Mutating a nanobody against an HD domain-containing protein from Thermotogota

The starting design was a nanobody that rested all three of its binding loops, CDR1 to CDR3, on a largely helical face of an HD domain-containing protein from Thermotogota. Every structure and binding verdict here came from computation, not measurement. Residues are numbered sequentially along each chain, not by an antibody scheme.

Target sequence: MAYATLVKELRRLAKLNVTDERAAHIAGSEDYAYRLCAKHRLPFDPVLIGVLAHDLFRDWPVERLRSVAKRSGMDANPYLERAPILYHGIIAGLFLERWRGELRSRPEIVEAVTHHSTGYPFRSYIGKILFIADSLEETRDYPGVWELRQIADSDYEKGYIAVLEHKIAYFLEKKYLLLPETVAAWNAAVTGEVWKV

Starting nanobody: QVQLQESGGGLVQAGGSLRLSCAASGSIGEILFMGWYRQAPGKEREQVAGINSIGSTDYADSVKGRFTISRDNDTVYLQMNSLKPEDTAVYYCAARVLFLDGGFGIKEYWGQGTQVTVSS

Co-folded model of the target and the binder:
Amino acid sequence: MAYATLVKELRRLAKLNVTDERAAHIAGSEDYAYRLCAKHRLPFDPVLIGVLAHDLFRDWPVERLRSVAKRSGMDANPYLERAPILYHGIIAGLFLERWRGELRSRPEIVEAVTHHSTGYPFRSYIGKILFIADSLEETRDYPGVWELRQIADSDYEKGYIAVLEHKIAYFLEKKYLLLPETVAAWNAAVTGEVWKV
Amino acid sequence: QVQLQESGGGLVQAGGSLRLSCAASGSIGEILFMGWYRQAPGKEREQVAGINSIGSTDYADSVKGRFTISRDNDTVYLQMNSLKPEDTAVYYCAARVLFLDGGFGIKEYWGQGTQVTVSS
């Protein structure tokens, strides 16, 4: 395992920050991501880092997330101020980028974690698999999840597009804020354009 | 840096109670975990109780139902009831702290320990 020490430390850190329910979600995401990577013959280890990191700070109160983001040097962002829970992915990405130097050469892992809630025009399978696993892992029971799993199991690229579409439709239905990066992700998916790493 | 100051140790008869306190002071950071550990003569240090950054608690089997950990801001408490001679040890407070400035660092800090002695 290329990241054995980092994986061990991320597992230990998760126990310090998450509820039992969140731990079950992370474990389910790991299992689903592993099976997807195996089925599509994709390297799992980079995805595993993202899986273990993506929700490290998800159970923090919103006020703490906002405070940490500000103290980390981030400027006010009107989109995040209206949806401050989204800071949890951004903080996890900053943590991976800054905490250990071994990920400096792997910006696609940091990108995957940073944008795992919203989608992104991911240039790598890593972000797409993490996005799918986060949305479709075994503890998820929302309407339509079974059908999305069938699509993703068959073709992870089509699964990514289907999950993204499902999230956008839900946000439109509920009249929730739709971030510019989510729109960019959709446009990239439907045009087939690839972002350079 | 973070400084941990324990208080509340002492001598108590079996069946009695003590309350330990540990106050964290010093640098700006996010406390991810605070816990109590103990070391009896000739034994390895063991975790007694811990409380994580979201308030979830964990206890060693030997103290469940008798000890209660709680946290108020940067101070952690250990309420020890129904004390037994086997609880005799030096009790250490520990904290794991995430530092944000200039880069994300995680550091572990320990108090100097407080003696708890439970007489028969």

In CDR1, Glu30 formed a salt bridge with target Arg71. In CDR2, Ser53 hydrogen-bonded to target Leu16, Asn17, Trp60 and Arg64, with Ile54 packed alongside. CDR3 set Leu98, Phe104 and Ile106 around target Phe95. Each candidate was made from, and compared with, the best design so far, called the incumbent.

The first candidate had methionine in place of Leu98 and alanine in place of Gly105, both in CDR3. Its predicted target engagement was greatly improved. Met98 lay against target Phe57 and Phe95, as leucine had, and Ala105, like glycine, only grazed target Trp99. Flexible methionine may have fitted the aromatic rings better, but this candidate alone could not apportion credit. Both mutations were kept.

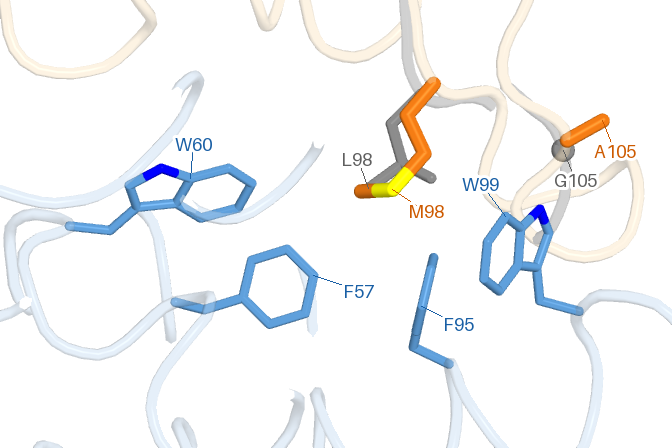
Methionine for Leu98 and alanine for Gly105 near target Phe57, Phe95 and Trp99, with old side chains gray, new ones orange and target residues blue. The close-ups each come from a single predicted structure, whose polar contacts are dashed; some don't hold up in repeat predictions, and the text doesn't count them.

Carrying serine in place of Leu32 and glycine in place of Phe33, the binder was predicted to attach less firmly. Both CDR1 residues had covered target Leu16, and Leu32 also met target Trp60. Their small replacements hardly reached the target, so lost hydrophobic burial was the likely cost of the pair.

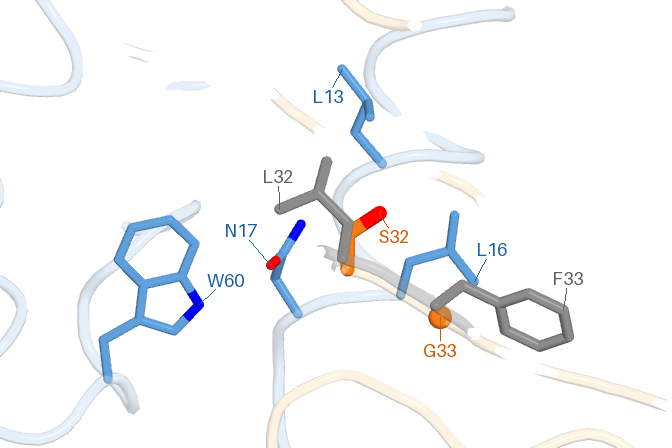
Serine for Leu32 and glycine for Phe33 near target Leu16, Asn17 and Trp60.

The modeled complex suggested that valine in place of Ile54 left binding about the same. Though a carbon shorter, valine still packed against target Asn17, Val18, Thr19 and Asp59, apparently supplying enough bulk in CDR2. The incumbent stayed.

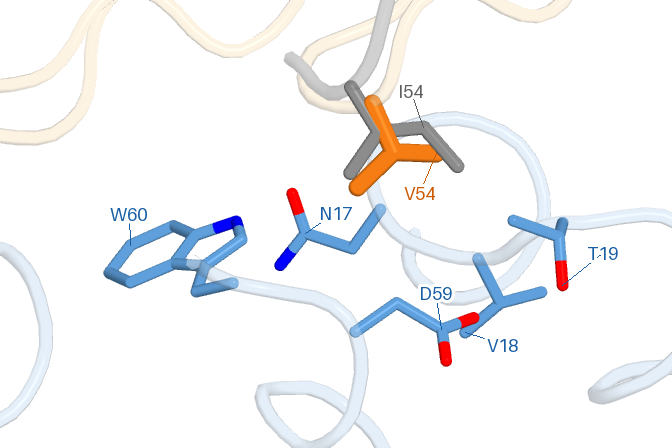
Valine for Ile54 beside target Asn17, Val18, Thr19 and Asp59.

With aspartate in place of Glu108, predicted affinity held steady. Neither acid made a lasting target contact from this CDR3 position, so shortening the side chain probably mattered little. Glu108 was retained.

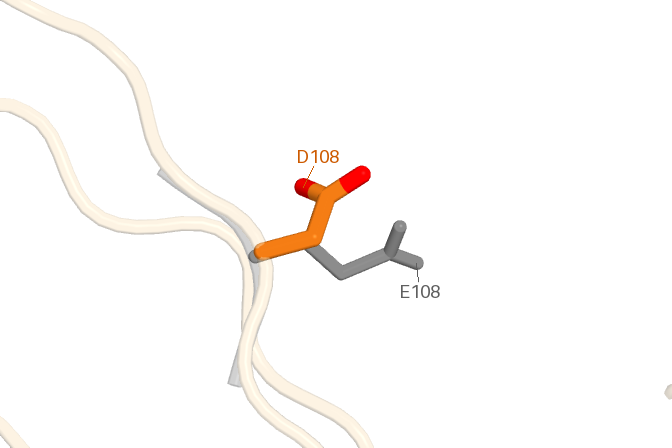
Aspartate for Glu108, with no target residue close enough to draw.

Glycine in place of Ser53 reduced predicted engagement. The serine's hydrogen bonds to target Leu16, Asn17, Trp60 and Arg64 disappeared, and the binder's Leu32 lost its packing too. Without a hydroxyl, and with a looser backbone, CDR2 seemed unable to hold this polar site.

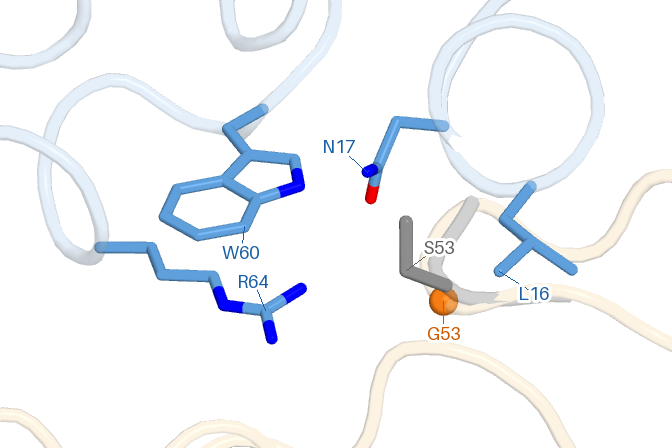
Glycine for Ser53 near target Leu16, Asn17, Trp60 and Arg64.

Carrying leucine in place of Met98, the binder was expected to attach far less firmly. Leucine kept contact with target Phe95 but lost Phe57. Because Ala105 remained, this reversal isolated the value of methionine, whose unbranched chain probably spanned the two rings more easily.

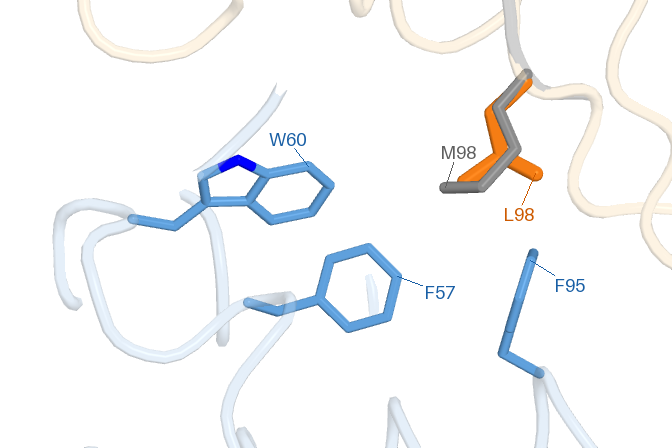
Leucine for Met98 near target Phe57, Trp60 and Phe95.

The model suggested that tyrosine in place of Ile31, in CDR1, tightened binding. Both residues hydrogen-bonded to target Arg64 through the backbone, and the new ring found no partner. Elsewhere, the binder's Ile28 gained a backbone hydrogen bond to target Arg71, and its Ser53 settled against target Trp60. The benefit may therefore have been indirect, through loop shape. This candidate became the incumbent.

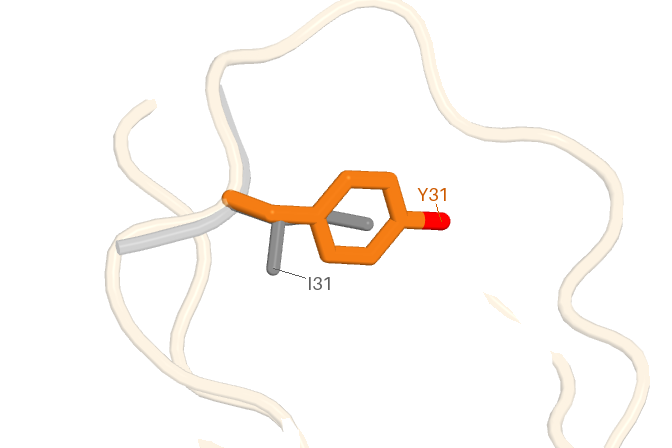
Tyrosine for Ile31, with no target residue close enough to draw.

With threonine in place of Ser53, predicted affinity fell sharply. Threonine kept the backbone-to-backbone bond with target Leu16 and bonded to target Arg64, but lost serine's side-chain hydrogen bonds to target Leu16, Asn17 and Trp60. Its extra methyl group probably forced the hydroxyl out of position in a cramped site.

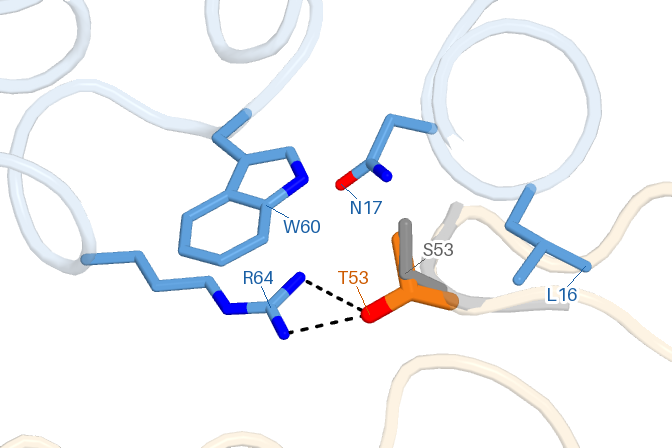
Threonine for Ser53 among target Leu16, Asn17, Trp60 and Arg64.

Aspartate in place of Glu30 lowered predicted engagement. In the incumbent, this CDR1 glutamate paired with target Arg64 and Arg71 while lying against Trp60 and Val68. Aspartate kept only the Arg71 salt bridge, suggesting that reach mattered as well as charge.

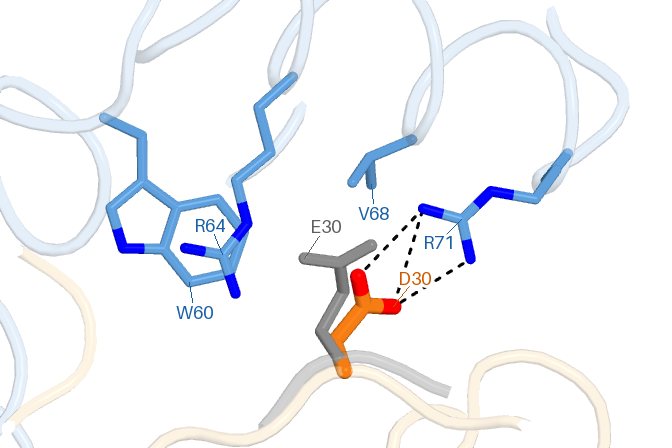
Aspartate for Glu30 near target Trp60, Arg64, Val68 and Arg71.

Carrying asparagine in place of Phe104, the binder was predicted to hold less firmly. The CDR3 ring had nestled among target Ser72, Leu94, Phe95 and Arg98, whereas asparagine merely brushed Arg98 and the pose shifted. A small polar amide was presumably a poor filler for this largely hydrophobic patch.

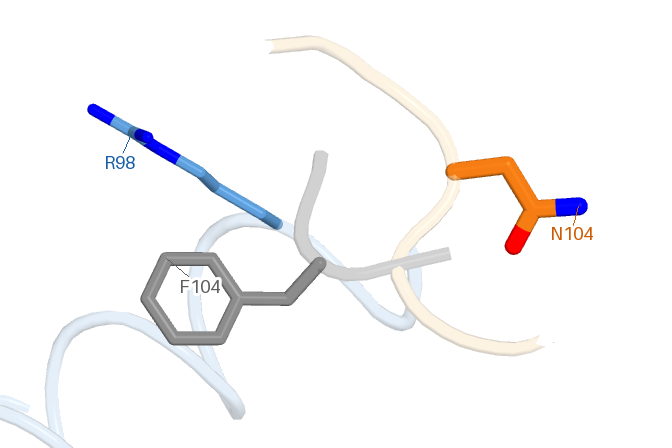
Asparagine for Phe104 near target Arg98, with the old binder laid onto the new pose.

The modeled complex indicated that serine in place of Leu100, in CDR3, tightened binding. Leucine had pressed on target Val68 and Arg71, which serine scarcely touched. However, the binder's Asp101 now met target Arg71, its Phe104 reached target Val68, and its Glu30 packed against target Arg64. A smaller side chain may have let these neighbors settle. Ser100 joined the incumbent.

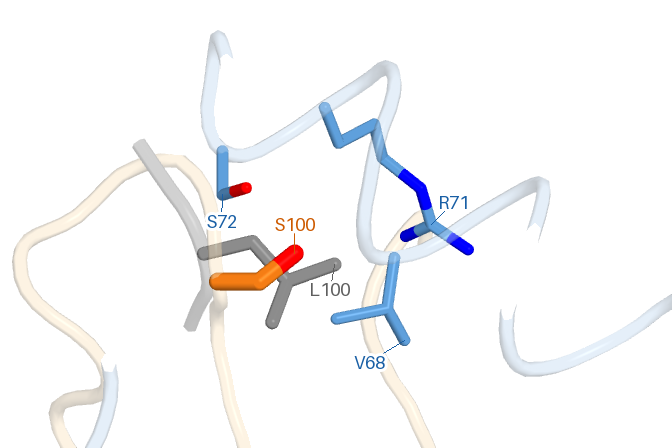
Serine for Leu100 near target Val68, Arg71 and Ser72.

With glycine in place of Ile54, predicted affinity dropped steeply. Packing against target Asn17, Val18, Thr19 and Asp59 dwindled to glancing contact, and the neighboring binder residues Asn52 and Ser53 lost hydrogen bonds to target Leu16 and Arg64, respectively. Since valine had been tolerated, the position seemed to need a branched hydrophobic side chain, though not isoleucine specifically.

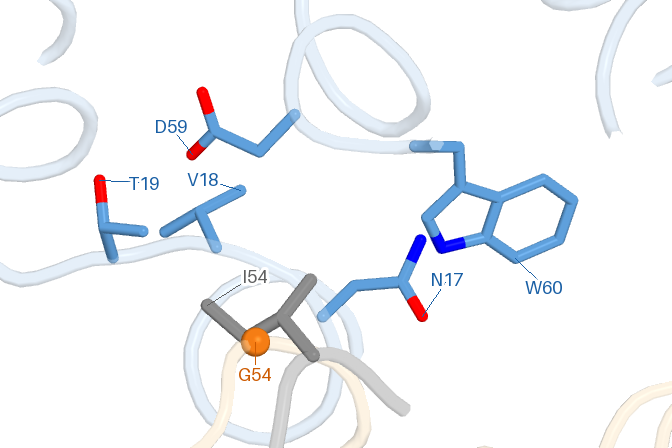
Glycine for Ile54 near target Asn17, Val18, Thr19 and Asp59.

Tyrosine in place of Phe104 greatly reduced predicted engagement. It kept most of the ring's packing, added contact with target Trp99 and hydrogen-bonded to target Ser72, but lost target Val68. These contacts did not explain so large a decline, although burying a hydroxyl in a snug hydrophobic site may have cost more than the new bond repaid.

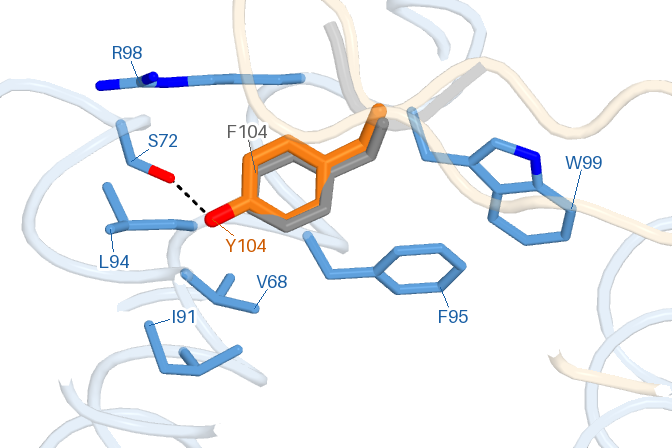
Tyrosine for Phe104 among target Val68, Ser72, Leu94, Phe95, Arg98 and Trp99.

Carrying arginine in place of Ser53, the binder was expected to attach much less firmly. Arginine bonded to the backbone of target Asn17 and lay against Trp60, but serine's network was gone, and the binder's Glu30 lost its salt bridge to target Arg71. The long cation was probably too large for the site, and it sat near the like-charged target Arg64.

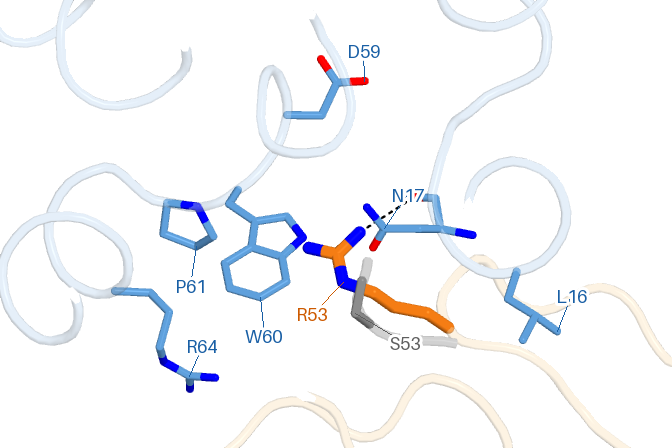
Arginine for Ser53 near target Leu16, Asn17, Asp59, Trp60 and Arg64.

The model suggested that isoleucine in place of Gly103 did not appreciably change binding. Like glycine, it only skimmed target Arg98 and Trp99, and it also brushed target Arg104. The added bulk apparently found nothing to fill at this edge of CDR3, and the incumbent stood.

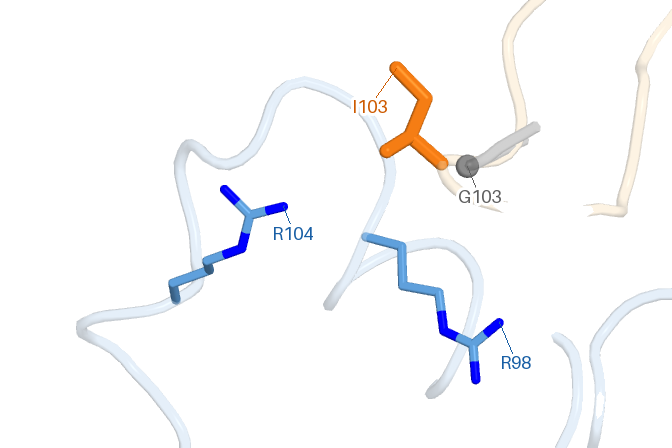
Isoleucine for Gly103 near target Arg98 and Arg104.

With asparagine in place of Phe104, now in the incumbent bearing Ser100, predicted affinity fell sharply. The ring's packing, which by then included target Val68, vanished, and asparagine made no stable contact as the pose shifted. The binder may have come to lean more heavily on this ring once Leu100 was gone.

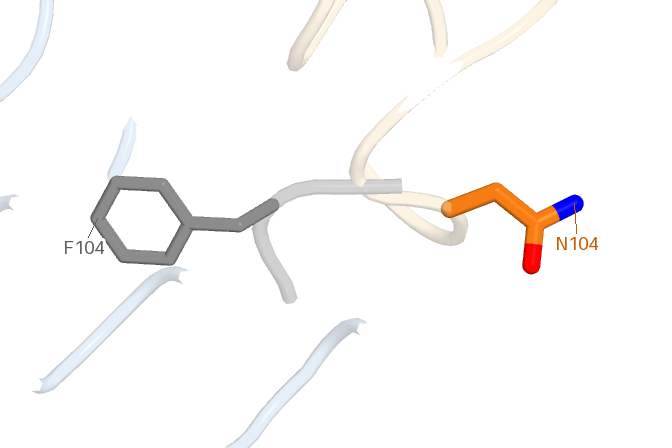
Asparagine for Phe104, with the old binder laid onto the new pose and no target residue close enough to draw.

Aspartate in place of Ser100 reduced predicted engagement. Yet it packed against target Val68 and Arg71, formed a salt bridge with the latter and bonded through its backbone to target Ser72, while the binder's Asp101 lost its hold on that arginine. The contacts alone did not account for the decline. Aspartate, like leucine, may have crowded the spot, and its charge would have been costly to strip of water.

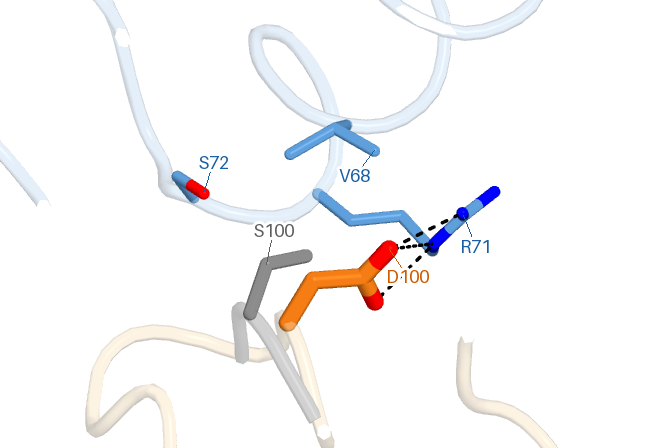
Aspartate for Ser100 beside target Val68, Arg71 and Ser72.

Carrying glutamate in place of Asp101, the binder was predicted to attach about as firmly. Aspartate had rested against target Arg71, whereas the longer acid hardly met it. The binder's Met98 and Phe104 gained packing on target Val68 and Trp99, respectively, perhaps offsetting a minor loss in CDR3. The mutation was not kept.

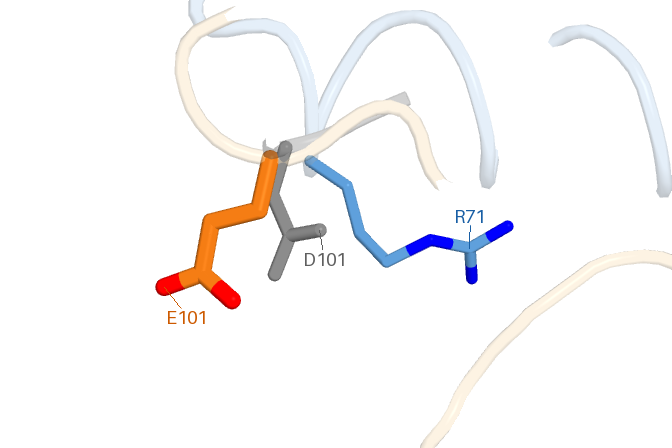
Glutamate for Asp101 near target Arg71.

The best design overall was thus the candidate that introduced Ser100, which also carried Tyr31, Met98 and Ala105. It was predicted to bind far better than the starting design, with a confidently modeled interface.

Final nanobody: QVQLQESGGGLVQAGGSLRLSCAASGSIGEYLFMGWYRQAPGKEREQVAGINSIGSTDYADSVKGRFTISRDNDTVYLQMNSLKPEDTAVYYCAARVMFSDGGFAIKEYWGQGTQVTVSS

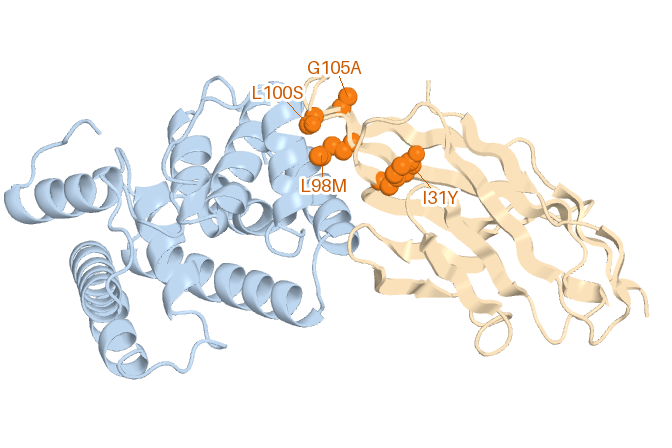
The final complex, with the target pale blue, the binder pale orange and side chains that differ from the start as orange spheres.

Against this target, the predictions favored a hydrophobic CDR3 anchor, with methionine at binder position 98 against target Phe57, Trp60 and Phe95, and phenylalanine at 104 against target Val68, Leu94 and Phe95. In CDR2, they favored serine at 53 for the hydrogen bonds around target Leu16, Asn17 and Trp60, with isoleucine or valine at 54. In CDR1, they favored glutamate at 30, long enough to reach target Arg64 and Arg71, and hydrophobic cover of target Leu16 by the pair at 32 and 33. Tyrosine at 31 and a small, uncharged serine at 100 appeared to help indirectly, while positions 101, 103 and 108 tolerated the substitutions tried.

The predictions disfavored leucine at 98, polar groups at 104, either removing or enlarging the side chain at 53, glycine at 54, shrinking 32 and 33 together, and aspartate at 30 or 100. A new hydrogen bond or salt bridge did not by itself improve predicted binding, and side chains whose size and polarity matched their site fared best.